Mutational analysis of a nanobody designed against plant glucose-1-phosphate adenylyltransferase

Target sequence: MGADYYETEADKRFLAAKGSVPIGIGRNSHIKRAIVDKNARIGENVKIINSDNVQEAARETQGYFIKSGIVTVIKDALIPSGTVI

Starting nanobody sequence: EVQLQASGGGLVQAGGSLRLSCAASGRTSSIVVMAWFRQAPGKEREFVTAIEVKGSLTSYTDSVKGRFTISRDNAKNTVYLEMNSLKPEDTAVYYCATVTVIEVFRVTDLGAWDYWGQGTQVTVSS

A model of the two together, with the target as the first chain:
């Protein structure tokens, strides 16, 4: 699968601290319970946190969807800096 | 309204270099992302590279990584495409485009880009 799963913010910080930052995810981004395609393009200060606990959303034409509360960011998606999902 | 003016195209030998410019005017403060696309004869317009104008994100299609560099000069509302190690398959009309909303979008969805410039021709001879 060409995608990574993020359970907590700590997973991203751990990778950054080891100097191993996933391609396409900008600094200070907070990603929880999300699957991110390795070819997705995510800016700085992005929050993918699903704070409203949305269970289902069909946003594939925009480049993401939500199933069972988990945000999936698909290939070719660009998430500008400062976006909140 | 945003207007985009692409320039800097020309004829260059394979292995050569070229620098394109895309100057923005109008409501430039609304611009979030600027990109370069290209269209070779008989082919669909394809994504090449993008840069955020108010962030640090850059993105490149695989075929140009390591050869092309996108950059910006925000004081001039201009982005540049530095093209090195040019190949005949880079021959195309190059277009610049912008997105003016802070939302998730797909770079390959041509309809997601709000404004387009006129193209500039790049021809790479062998």

The target was glucose-1-phosphate adenylyltransferase from green plants, possibly a single domain of it. The site consisted mostly of loops, around target residues Asn39 to Glu44 and Ile74 to Ser81, with a short stretch of helix, loop and strand from Glu60 to Tyr64. Both chains are numbered sequentially, without an antibody scheme. All structures and binding outcomes here are in silico predictions, not measurements.

In the starting complex, Phe105 and Val107 of the nanobody's CDR3 made backbone hydrogen bonds to the target, the former with Gln62 and Leu78 and the latter with Asp76. CDR2 lay against target Arg41, Glu44 and Ser81, and CDR1 against Leu78 and Pro80. Each round mutated the working design, the best so far, and was compared with it.

In round 1, L57F/R106K ranked far lower than the start. Binder Leu57 in CDR2 had rested on target Arg41, Ile42 and Leu78, and binder Arg106 in CDR3 on target Thr61, Gln62, Gly63 and Asp76. Although the mutations preserved hydrophobicity and charge, respectively, the variant could not be placed reliably, leaving the cause unresolved.

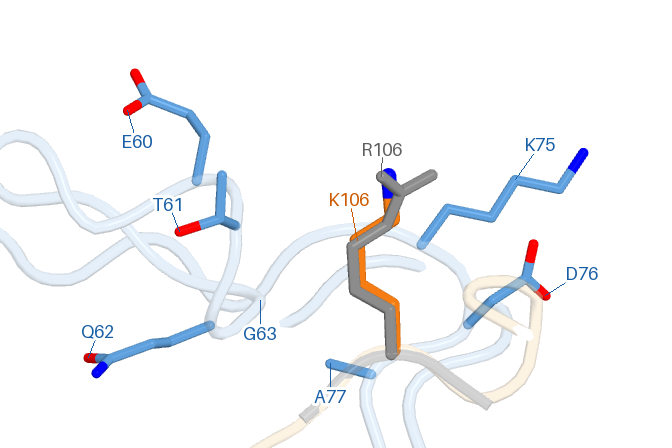
R106K is shown with the old side chain in gray, the new one in orange and target residues, including Gln62 and Asp76, in blue. Dashes in these pictures mark polar contacts in a single prediction; only those that persist from model to model count as bonds in the text.

S56M/R106W, in round 2, was predicted to be strongly deleterious. Methionine lacks the hydroxyl with which binder Ser56 could hydrogen-bond to target Glu44, and tryptophan put a rigid ring system in place of a flexible arginine. No dependable complex emerged to show which mattered.

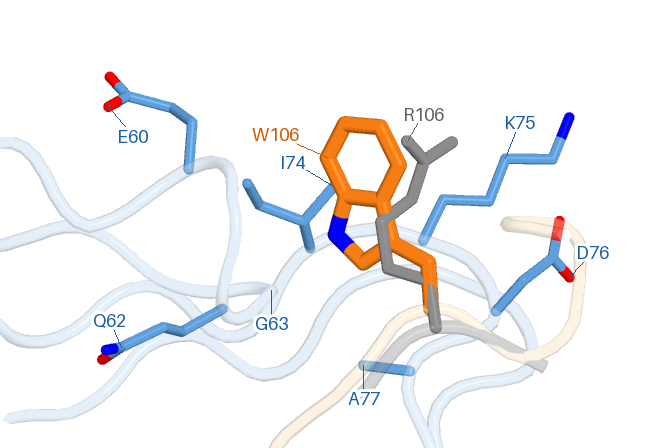
R106W is shown beside target Gln62, Gly63, Ile74 and Asp76.

Round 3 tested E103G/F105V, which was predicted to be neutral and was not retained. Binder Glu103 had only grazed the target. Binder Val105 kept the backbone bond to target Leu78 but lost the packing there, while the bond to target Gln62 passed to binder Arg106. This suggested that the aromatic ring was dispensable while backbone pairing survived.

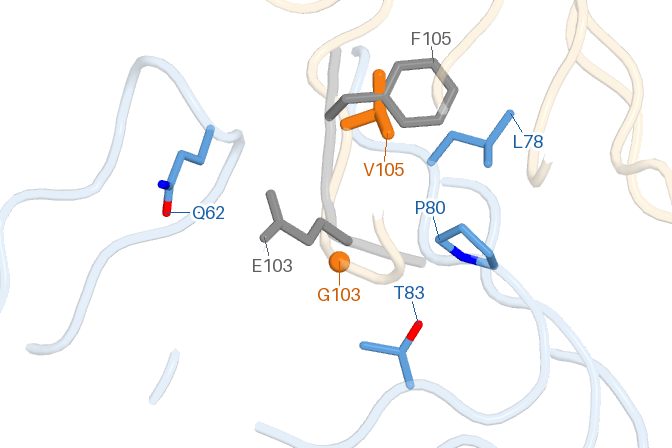
F105V and E103G are shown with target Gln62, Leu78, Pro80 and Thr83.

In round 4, I102T/R106L ranked higher and became the working design. Binder position 102 remained peripheral. Binder Leu106 kept contact with target Thr61, Gly63 and Asp76, left Gln62 and gained Ile74 and Ala77, although binder Thr108 lost its hydrogen bond to target Asp76. Leucine plausibly suited this nonpolar patch, but its effect was not separated from that of I102T.

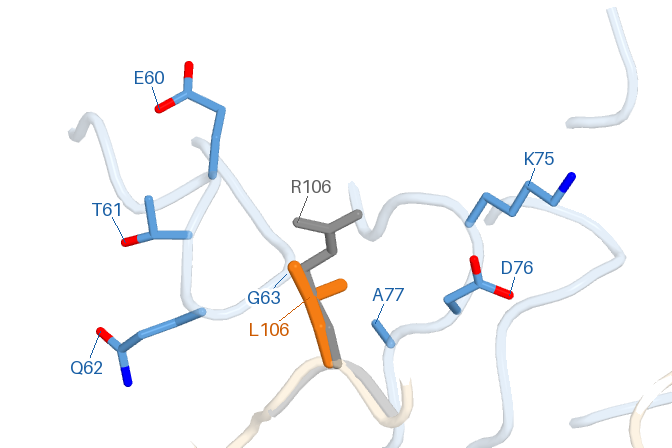
R106L is shown among target Thr61, Gly63, Asp76 and Ala77.

Round 5 introduced S59R/L106I, predicted to be very harmful. Binder Ser59 had lain at the edge of target Arg41, so arginine may have brought repulsion, while isoleucine moved the branch at binder position 106 closer to the backbone. Without a reliable pose, neither explanation could be checked.

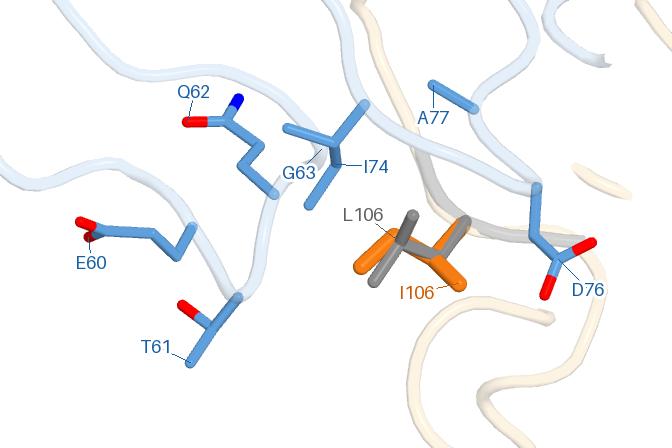
L106I is shown with target Thr61, Gly63, Ile74 and Ala77.

S56E/L106M ranked far lower in round 6. Binder Glu56 lost the serine's hydrogen bond to target Glu44 and put one acid near another. Binder Met106 retained most of leucine's contacts, exchanging target Thr61 for Gln62. The lost bond offered the more visible explanation, though either mutation could have contributed.

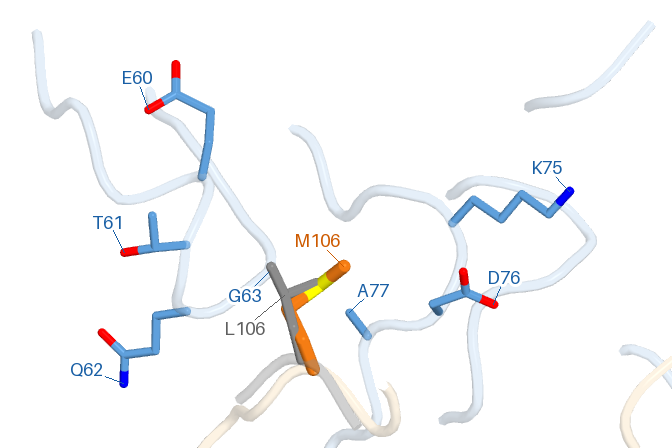
L106M is shown beside target Gln62, Gly63, Asp76 and Ala77.

In round 7, S59E/L106F was predicted to be strongly deleterious. Binder Glu59 formed a salt bridge with target Arg41, and binder Phe106 added target Gln62 to leucine's contacts. However, binder Val33, Val104 and Val107 lost their packing against target Leu78, Ile85 and Asp76, respectively. The local gains may have come at the expense of the surrounding fit.

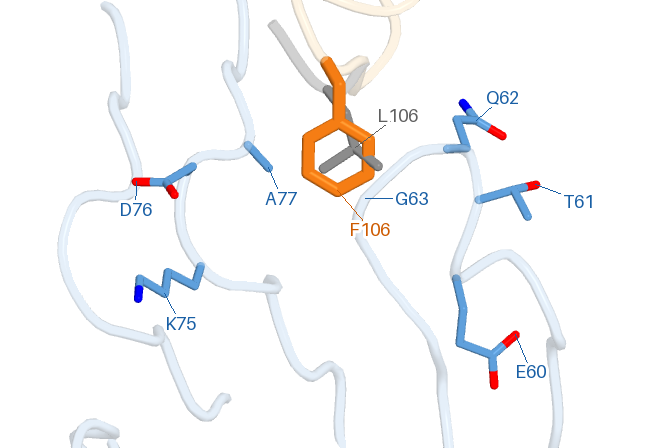
L106F is shown among target Thr61, Gln62, Gly63 and Asp76.

Round 8 combined V101L/L106R and ranked lower. Binder position 101 lost its faint contact with target Pro80, and the restored binder Arg106 packed only against target Gly63. A renewed hydrogen bond from binder Ser59 to target Arg41 apparently did not make up for these losses.

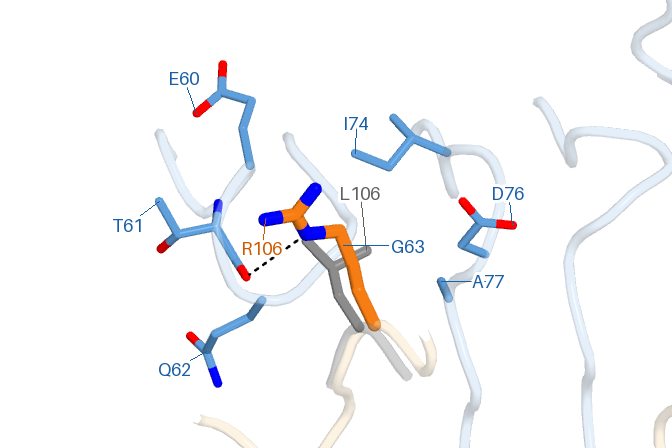
L106R is shown with target Gly63, Ile74, Asp76 and Ala77.

E52S/V104G, in round 9, was predicted to be very harmful. Binder Glu52 had hydrogen-bonded to target Ser81, and binder Val104 had sat against target Gly63, Tyr64, Ile79 and Ile85. Shortening both may have removed these supports, and glycine may have loosened CDR3, but the variant's placement was too uncertain to tell.

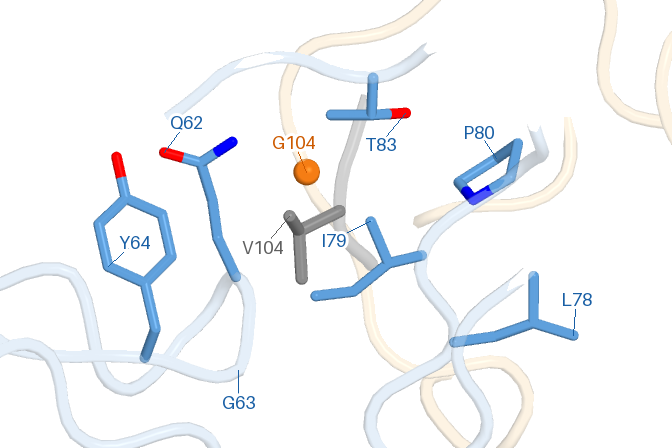
V104G is laid onto the earlier design's pose beside target Gly63, Tyr64 and Ile79.

In round 10, L57A/L106R ranked lower. Binder Leu57 had covered target Arg41, Ile42, Gly43 and Leu78, whereas alanine only brushed Ile42 and Gly43. Binder Arg106 retained target Gly63 and Asp76 but missed Thr61, Ile74 and Ala77. Both loops thus gave up nonpolar packing, a likely source of the decline.

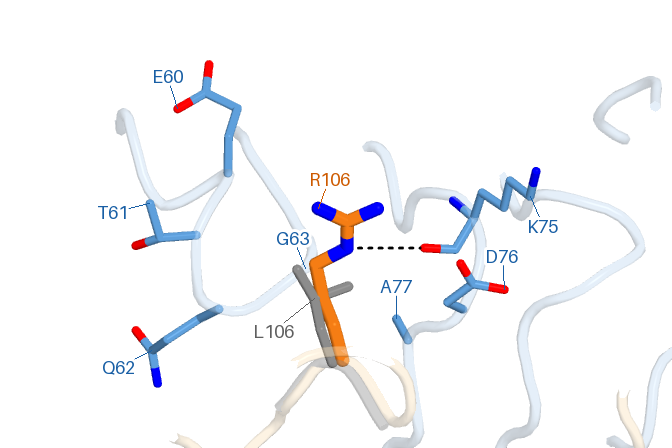
L106R is shown near target Thr61, Gly63, Asp76 and Ala77.

Round 11 tested G55P/S59R, predicted to be deleterious. Binder Pro55 gained packing against target Glu44 and Ser81, while binder Arg59 bonded to the backbone of target Asn39 and formed a salt bridge with target Asp76. These gains may have been outweighed by the positive charge now beside target Arg41, or by loss of the bond from binder Ser56 to target Glu44.

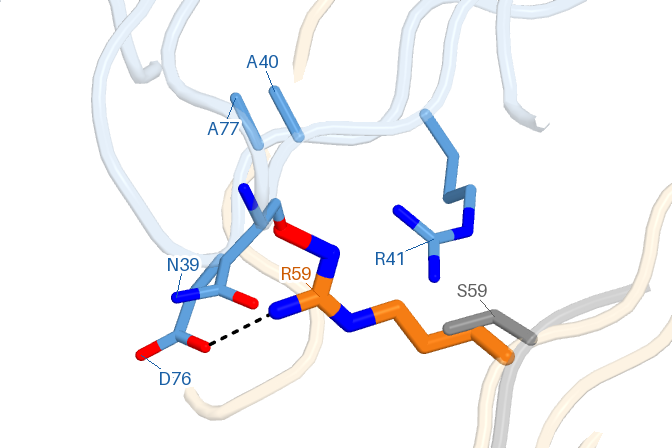
S59R is shown with target Asn39, Arg41 and Asp76.

S59D/V107H ranked far lower in round 12. Binder Val107 had packed against target Asp76 and Leu78, where the larger, more polar histidine may have fitted poorly. Binder Asp59 could in principle have complemented target Arg41, but no trustworthy pose was available to assess either mutation.

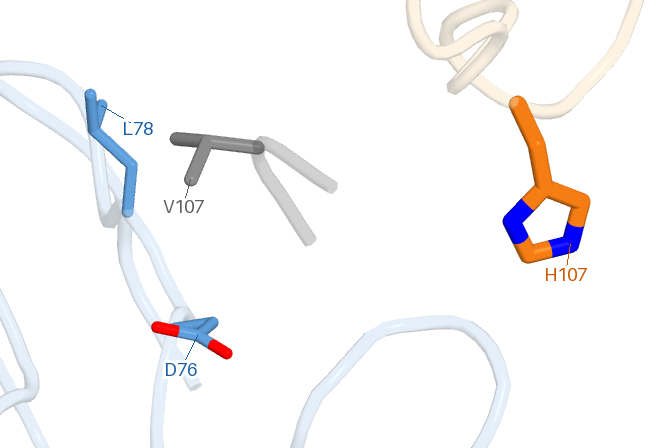
V107H is laid onto the earlier design's pose next to target Asp76 and Leu78.

In round 13, S59Q/V104S was predicted to be beneficial and was carried into the working design. Binder Gln59 reached farther than serine, hydrogen-bonding to the backbone of target Asn39 and lying against target Arg41 without adding charge. Binder Ser104 gave up valine's contacts with target Gly63, Tyr64 and Ile85, kept Ile79 and bonded to the Gln62 backbone. The new bonds may together have outweighed the packing lost here and at binder Val32 and Leu106.

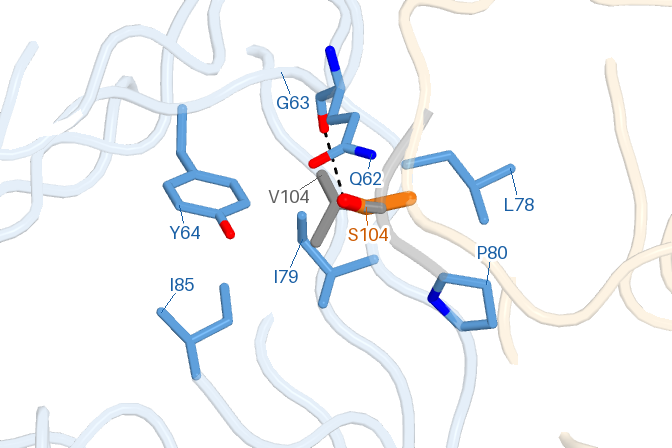
V104S is shown among target Gln62, Tyr64, Ile79 and Ile85.

Round 14 introduced L57G/T108D, which ranked far lower than the updated working design. Glycine removed the side chain that had covered target Arg41 to Gly43 and Leu78. Aspartate put a negative charge where binder Thr108 had touched target Asp76. Both were plausible liabilities, although the complex could not be modelled with confidence.

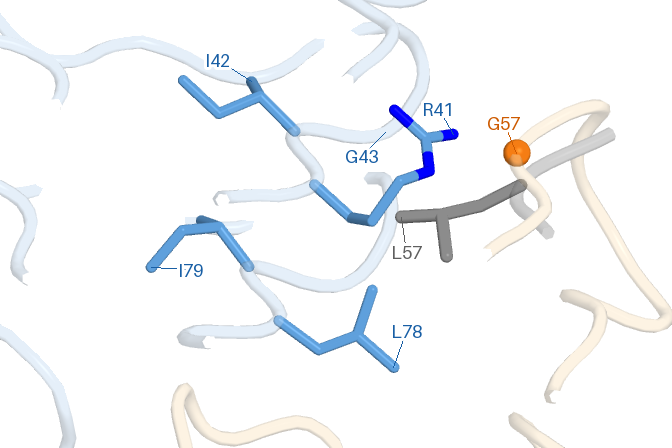
L57G is shown with target Arg41, Ile42, Gly43 and Leu78.

Q59S/L106R, in round 15, was predicted to be harmful. Restoring these starting residues removed the bond from binder position 59 to target Asn39, and binder Arg106 kept target Ile74 but lost Gly63 and Ala77. Binder Thr108 regained its bond to target Asp76, which apparently did not compensate.

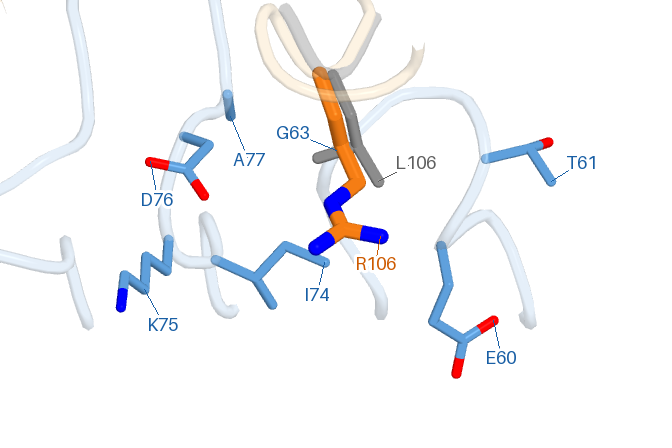
L106R is shown beside target Gly63, Ile74 and Ala77.

In round 16, E52D/L57I ranked far lower. The shorter binder Asp52 still bonded to target Ser81 but no longer to its backbone. Binder Ile57 left target Ile42 and Leu78 and touched Gly26 instead. Reach and branching therefore seemed to matter even when chemical class was preserved.

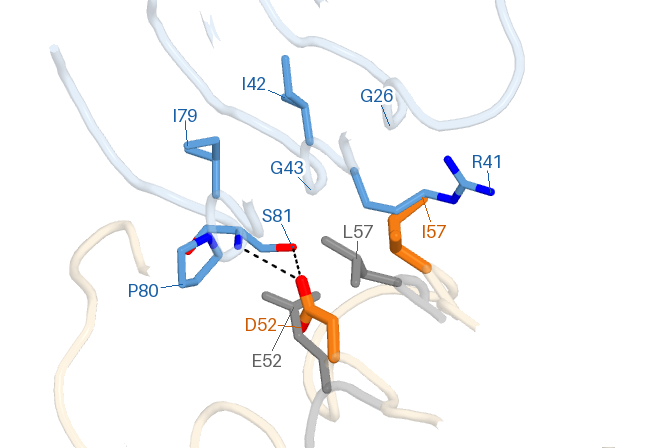
L57I and E52D are shown with target Gly26, Arg41, Ile42 and Ser81.

Round 17 tested L106V/V107T, predicted to be strongly deleterious. Valine shortened the side chain that had reached target Gly63, Ile74 and Ala77, and threonine added a hydroxyl where binder Val107 had met target Asp76 and Leu78. Poorer nonpolar packing was a possible cause, but no reliable pose was obtained.

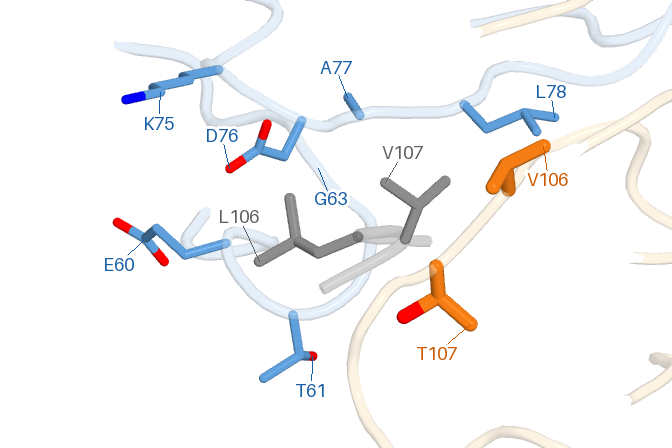
L106V and V107T are laid onto the earlier design's pose near target Gly63, Asp76, Ala77 and Leu78.

L57F/L106I ranked far lower in round 18. Binder Phe57 spread onto target Gly24, Ile25 and Gly26 while losing Leu78, and binder Ile106 kept leucine's partners and added target Asp76. Apart from the loss at target Leu78, the contacts did little to explain so large a drop.

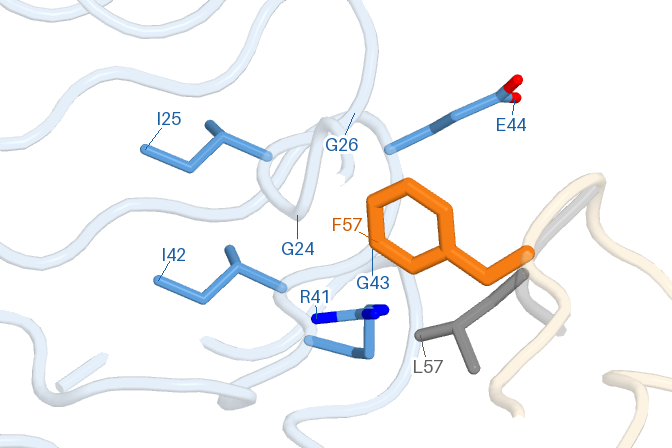
L57F is shown beside target Gly24, Ile25, Gly26 and Arg41.

In round 19, L57A/L106F was predicted to be very harmful. One binder leucine shrank over target Arg41 to Gly43, while the other became a bulky ring near target Gly63, Ile74 and Ala77. A gap at one site and crowding at the other were conceivable, but the variant's position remained uncertain.

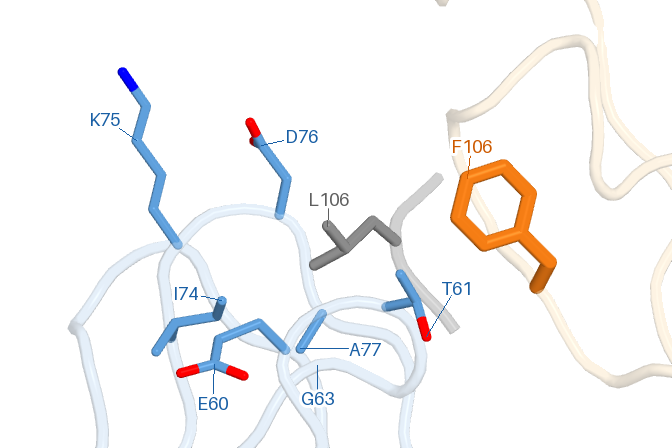
L106F is laid onto the earlier design's pose with target Gly63, Ile74 and Ala77.

The best design came from round 13 and carried S59Q/I102T/V104S/R106L. It ranked far higher than the start, and its interface was predicted with moderate confidence.

Final nanobody sequence: EVQLQASGGGLVQAGGSLRLSCAASGRTSSIVVMAWFRQAPGKEREFVTAIEVKGSLTQYTDSVKGRFTISRDNAKNTVYLEMNSLKPEDTAVYYCATVTVTESFLVTDLGAWDYWGQGTQVTVSS

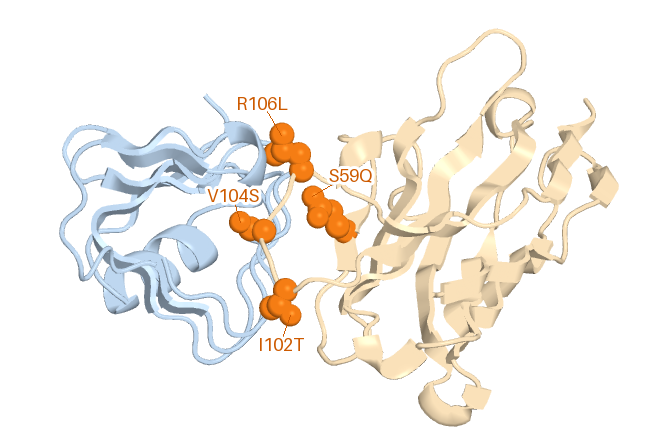
The final complex is shown with the target in pale blue, the binder in pale orange and side chains that differ from the start as orange spheres.

Because mutations came in pairs, preferences at single positions remained inferences. The predictions favored a CDR3 whose backbone at positions 105 and 107 paired with target Gln62, Leu78 and Asp76. Along this loop they favored leucine at 106 against target Gly63, Ile74 and Ala77, a compact nonpolar valine at 107, and a small hydrogen-bonding serine at 104. In CDR2 they favored glutamate at 52 to reach target Ser81, serine at 56 for target Glu44, leucine at 57 to span target Ile42 and Leu78, and neutral glutamine at 59 for target Asn39 and Arg41.

The predictions disfavored variants that replaced either binder leucine, even with a close relative, put either charge at 59, placed acids at 56 or 108 near target acids, introduced glycine at 104 or made 107 polar. Overall, they favored closely fitted aliphatic side chains and neutral hydrogen bonds to the target backbone over added bulk or new salt bridges.